Scientist: The target is L-fucose mutarotase: MLKQRLIHPDILEALAAAGHGSKILITDGNYPASTRLGDNAGLVYLNLAPGMLSVTDVLKVILTAIPVEEAAVMEPETGPEPSIFNEFRALLPDVPLQAYNRFEFYEEASGPDTCLQIVTGEQRIYANLLLTIGVVA

The starting nanobody, numbered sequentially rather than by an antibody scheme, is: DVQLVESGGGLVQAGGSLRLSCAASGFTLDKFDSYWGRQAPGKGREWVSGIEWYDDTTYYADSVKGRFTISRDNAKNTLYLQMNNLKPEDTALYYCARRPPDPDESDYWGQGTQVTVSS

Colleague: All the structures and binding effects we discuss are computed predictions, not laboratory measurements.

Scientist: Does D33Y in the binder's CDR1 cost us anything in binding?

Colleague: Yes, predicted binding falls. D33 rests against target I125, while the tyrosine variant cannot be placed on the target with confidence. A ring might seem a good partner for isoleucine, but it may be too bulky here. The starting design remains the parent sequence.

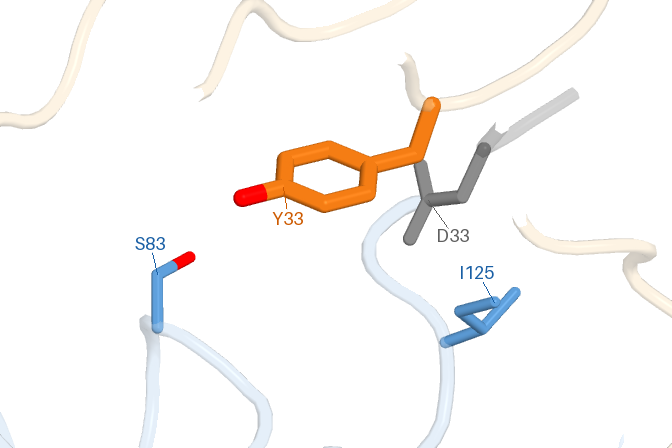
D33Y near target S83 and I125, with the old side chain gray, the new one orange and target residues blue. In every panel, a dashed line is a polar contact in that particular model; the discussion ignores those that don't recur across predictions.

Scientist: Evaluate E52D/Y59T, both in CDR2: better binder, worse binder, or equivalent?

Colleague: A worse binder, as modelled. Binder E52 hydrogen-bonds to the backbone and side chain of target S83, and Y59 lies against target P80. The variant has no reliable binding geometry. Both replacements are shorter and may not reach their partners, but this step cannot separate their effects. Neither is kept.

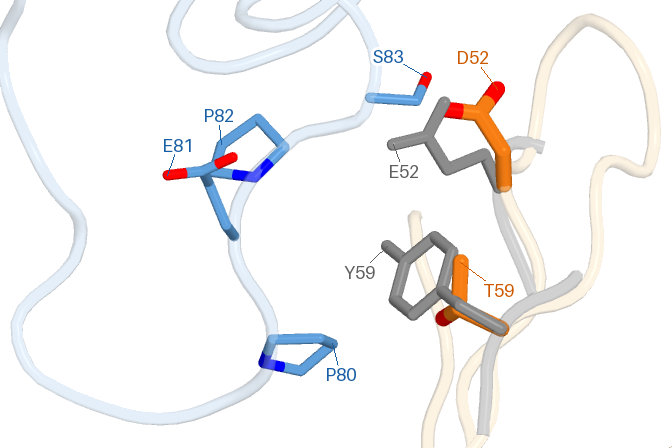
E52D/Y59T laid onto the earlier design's pose, beside target P80 through S83.

Scientist: How would you tag T57V: better, worse or tie?

Colleague: Better, by prediction. This CDR2 position only grazes target S83, whether it holds threonine or valine, so the contacts don't explain the gain. Valine keeps the branched shape while exchanging a hydroxyl for a methyl. T57V enters the parent sequence.

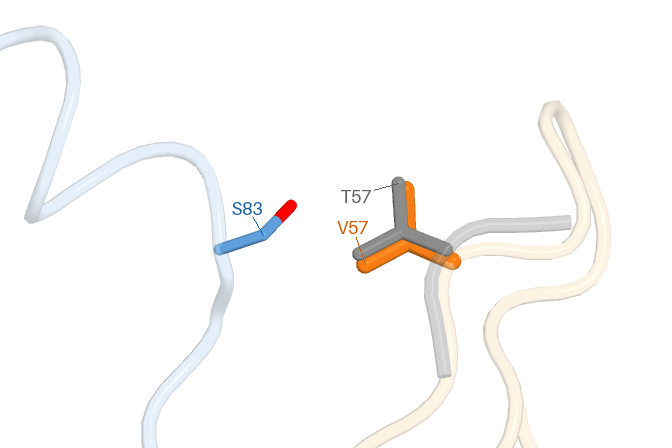
T57V beside target S83.

Scientist: Do we give up any binding with G50I?

Colleague: Yes, the predicted loss is large. G50 in CDR2 has no consistent contact with the target, and with isoleucine the complex becomes uncertain. Glycine has no side chain, so a branched one may crowd its neighbours. We keep G50.

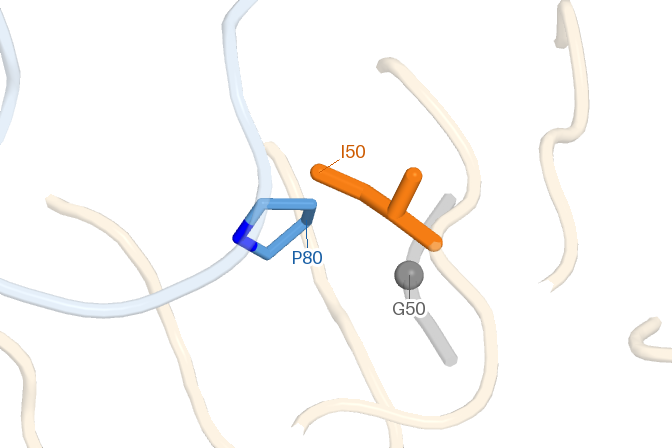
G50I near target P80.

Scientist: Is Y35V/P101H a better binder, a worse one, or equivalent?

Colleague: Worse, in the predictions. Y35 in CDR1 hydrogen-bonds to target T78 and covers G79 and P80, while P101 in CDR3 meets target I125. No dependable arrangement emerges for the variant. Valine lacks tyrosine's reach and hydroxyl, and histidine lacks proline's backbone constraint, so either could be responsible. Both are dropped.

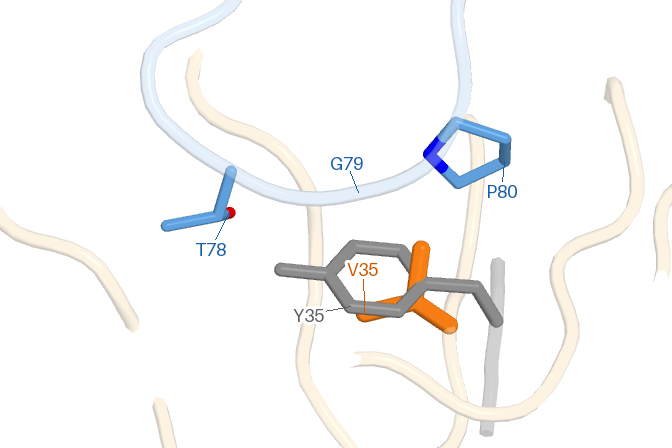
Y35V beside target T78, G79 and P80.

Scientist: Tag E52R/R99K as better, worse or tie.

Colleague: Worse, by a wide computed margin. Binder E52 hydrogen-bonds to target S83. R99 in CDR3 lies against target P76 and Y126 and hydrogen-bonds to the backbone of T78 and P80. The variant's contacts are unresolved. One substitution reverses a charge, and the other keeps the charge but loses arginine's flat array of hydrogen-bond donors. Either may matter, and neither goes forward.

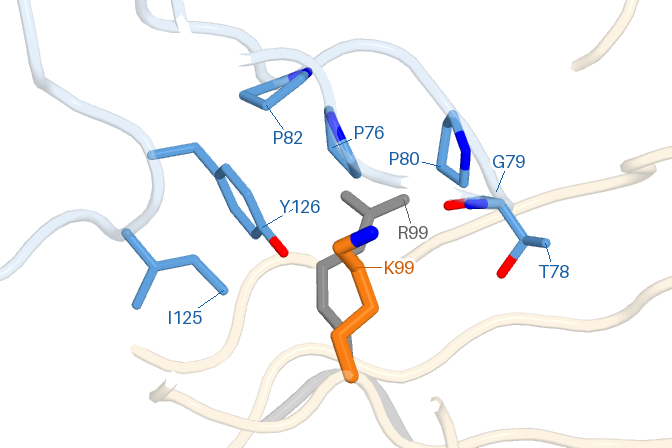
R99K laid onto the earlier design's pose, among target P76, T78, P80 and Y126.

Scientist: Does S106H in the binder cost us any binding?

Colleague: Yes, a great deal is predicted to be lost. This CDR3 serine merely brushes target E77, yet the histidine variant has no convincing placement. So faint a contact doesn't account for the result, though the loop may need a small residue here. Serine stays.

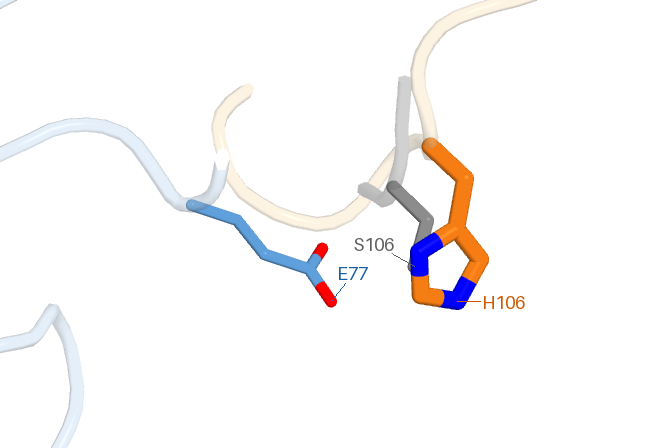
S106H near target E77.

Scientist: How does D107S compare: better, worse or equivalent?

Colleague: A much worse binder, as computed. D107 in CDR3 hydrogen-bonds to target T78, and with serine the binding mode is unclear. Serine can form hydrogen bonds too, but it is shorter and uncharged, which suggests that the carboxylate's reach or charge matters. We retain D107.

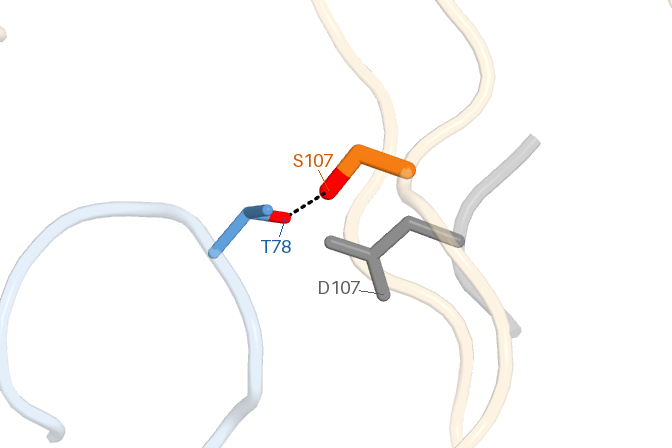
D107S beside target T78.

Scientist: Better, worse or tie for Y59R?

Colleague: A predicted tie, or close to it. Tyrosine rests on target P80, whereas arginine hydrogen-bonds to the backbone of target E81 and leans on S83. Binder Y54 also gains a hydrogen bond to target Q123. The new contacts may simply offset the lost ring packing. The parent sequence keeps Y59.

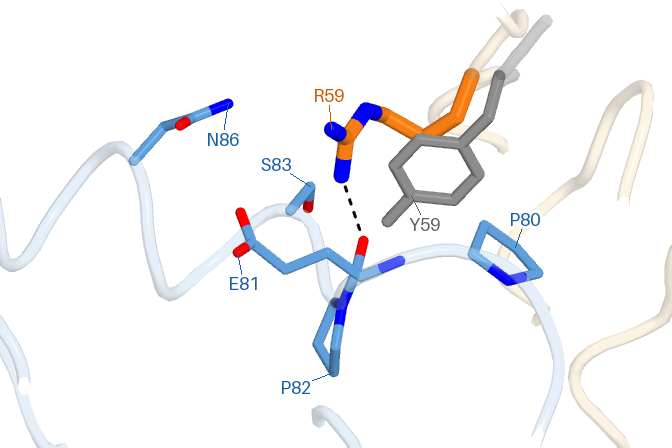
Y59R with target P80, E81, P82, S83 and N86.

Scientist: Is there a binding cost to R99I/D107S?

Colleague: Yes, a large predicted one. In the parent sequence both residues hydrogen-bond to target T78, and R99 also bonds to the backbone of target P80. Isoleucine's side chain can make no such bonds, and the variant cannot be reliably positioned. D107S alone already fares much worse, so we learn little about R99I itself. Neither is kept.

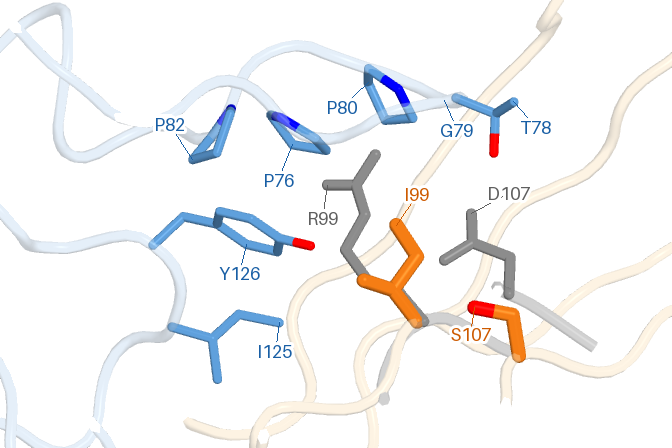
R99I/D107S laid onto the earlier design's pose, near target P76, T78, P80 and Y126.

Scientist: Evaluate D104L: better, worse or equivalent?

Colleague: Far worse in predicted binding. D104 in CDR3 forms a salt bridge with target R102, and both hydrogen-bonds to and rests against target Y106. The leucine variant yields no trustworthy complex. Leucine has a similar branched outline but can make neither polar interaction, so this patch probably needs more than shape. D104 stays.

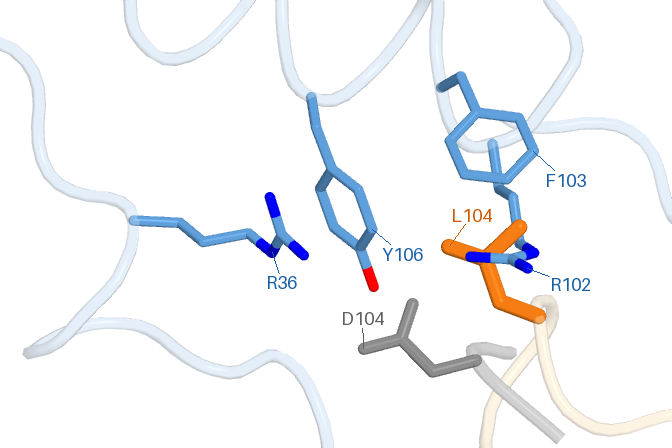
D104L laid onto the earlier design's pose, with target R36, R102, F103 and Y106.

Scientist: Which tag fits K31R/Y59N: better, worse or tie?

Colleague: Better, as modelled. Position 31 in CDR1 makes no lasting target contact as lysine or arginine. N59 still meets target P80, as tyrosine does, and binder V57 now settles against target S83. A smaller residue at 59 might let CDR2 sit closer, but neither substitution can be credited alone. Both join T57V in the parent sequence.

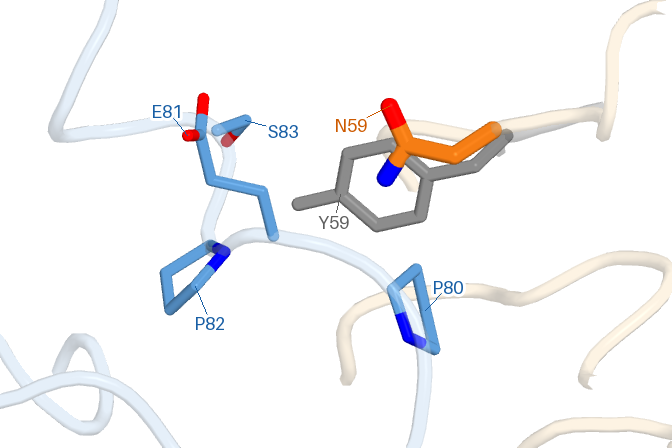
Y59N beside target P80 through S83.

Scientist: Does R99M/D104Q cost us anything?

Colleague: Yes, expected binding drops sharply. Binder R99 holds the target backbone at T78 and P80, and D104 pairs with target R102. Where the variant would sit is uncertain. Methionine lacks arginine's donors and glutamine cannot form a salt bridge, so the loss could come from either site or both. We discard the pair.

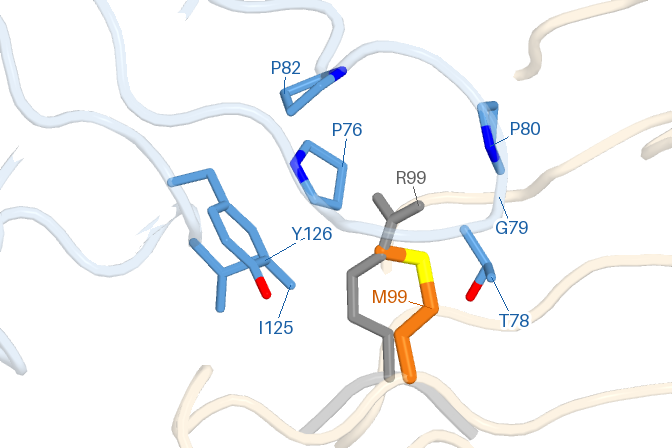
R99M among target P76, T78, P80, I125 and Y126.

Scientist: Is N59A/R99M better, worse or equivalent?

Colleague: Much worse, by prediction. Binder N59 and R99 both contact target P80, and the variant has no credible fit. Every variant replacing R99 so far does badly, which points to its backbone hydrogen bonds, though each carries a second substitution. The parent sequence is unchanged.

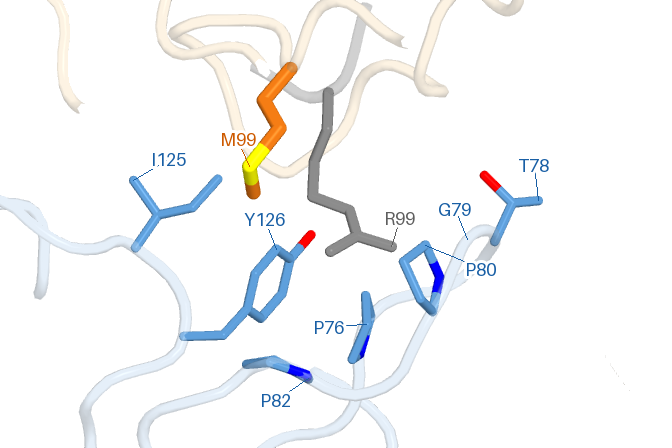
R99M with target P76, T78 through P80, I125 and Y126.

Scientist: Tag L29S: better, worse or tie?

Colleague: Better, and the predicted gain is large. Neither leucine nor serine at this CDR1 position keeps contact with the target. Elsewhere, binder R99 gains packing against target I125, while N59 loses its contact with target P80. A small polar residue may let CDR1 settle differently and shift the neighbouring loops, but the contacts don't establish that. L29S is carried forward.

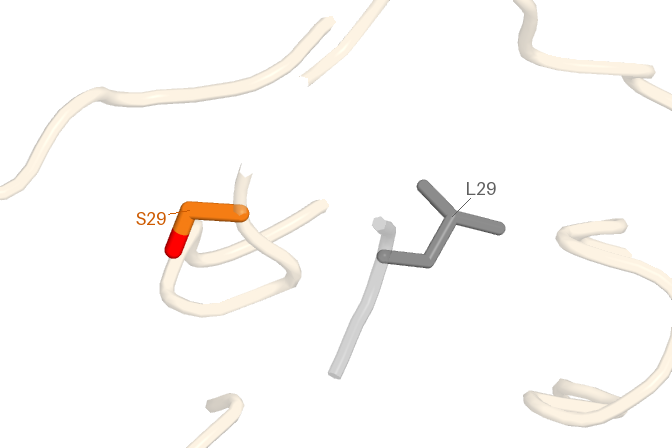
L29S with the old binder laid onto the new pose, and no target residue close enough to draw.

Scientist: Does E52R on its own cost any binding?

Colleague: Yes, the computed loss is large. Glutamate's hydrogen bonds and packing with target S83 disappear. Arginine forms a salt bridge with target E87, but also presses against the like-charged target R124. Binder Y35 loses its hydrogen bond to target T78, and both Y35 and framework W47 lose contact with target G79. The new salt bridge apparently cannot repay those losses and the likely repulsion. We keep E52.

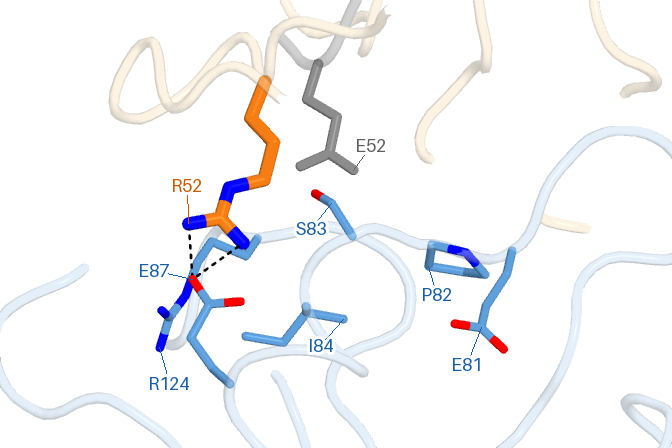
E52R near target S83, E87 and R124.

Scientist: Evaluate G50E: better binder, worse binder, or equivalent?

Colleague: A far worse binder, as predicted. In this parent sequence G50 just skims target P80. Glutamate makes fuller contact with that proline, but binder V57 comes off target S83, and the backbone of binder P103 loses its hydrogen bond to target R102. As with isoleucine, added bulk may disturb the surrounding fit. Glycine stays.

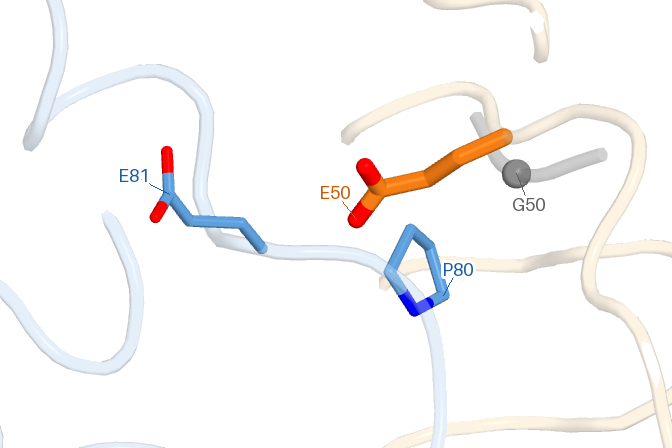
G50E beside target P80 and E81.

Scientist: Which design comes out best overall?

Colleague: The one carrying L29S/K31R/T57V/Y59N, which has a confidently modelled interface and is predicted to bind far better than the start: DVQLVESGGGLVQAGGSLRLSCAASGFTSDRFDSYWGRQAPGKGREWVSGIEWYDDVTNYADSVKGRFTISRDNAKNTLYLQMNNLKPEDTALYYCARRPPDPDESDYWGQGTQVTVSS

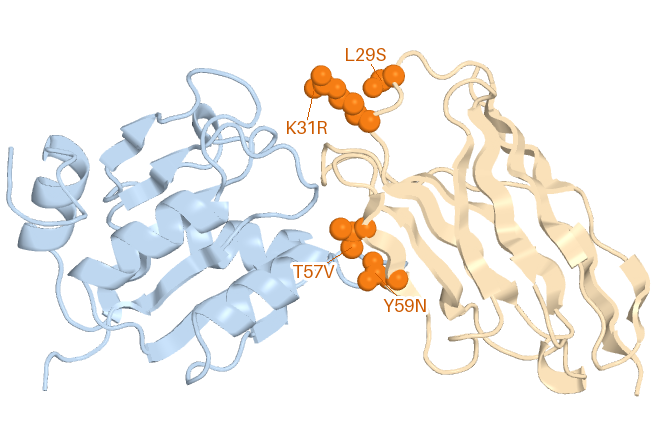
The whole final complex, with the target pale blue, the binder pale orange and side chains that differ from the start as orange spheres.

Scientist: What does this target want from a binder?

Colleague: The predictions favor polar anchors surrounded by close packing. The target loop from P76 to P80 takes hydrogen bonds from binder Y35, R99 and D107, with aromatic packing from Y35, W47 and W109. Target S83 pairs with binder E52 and rests against V57. Target R102 and Y106 suit the carboxylate of binder D104. The target stretch from Q123 to Y126 is covered by binder D33, R99 and the rings of W53, Y54, P101 and P103.

Single substitutions support keeping the acidic side chains at binder positions 52, 104 and 107, while the case for R99 and Y35 rests on their contacts and on paired changes. Position 59 is more tolerant. The predictions also favor valine at 57 and serine at 29, although the latter lies outside the interface. They disfavor added bulk at binder positions 33, 50 and 106, and arginine at 52 beside target R124, even when the change brings a new contact.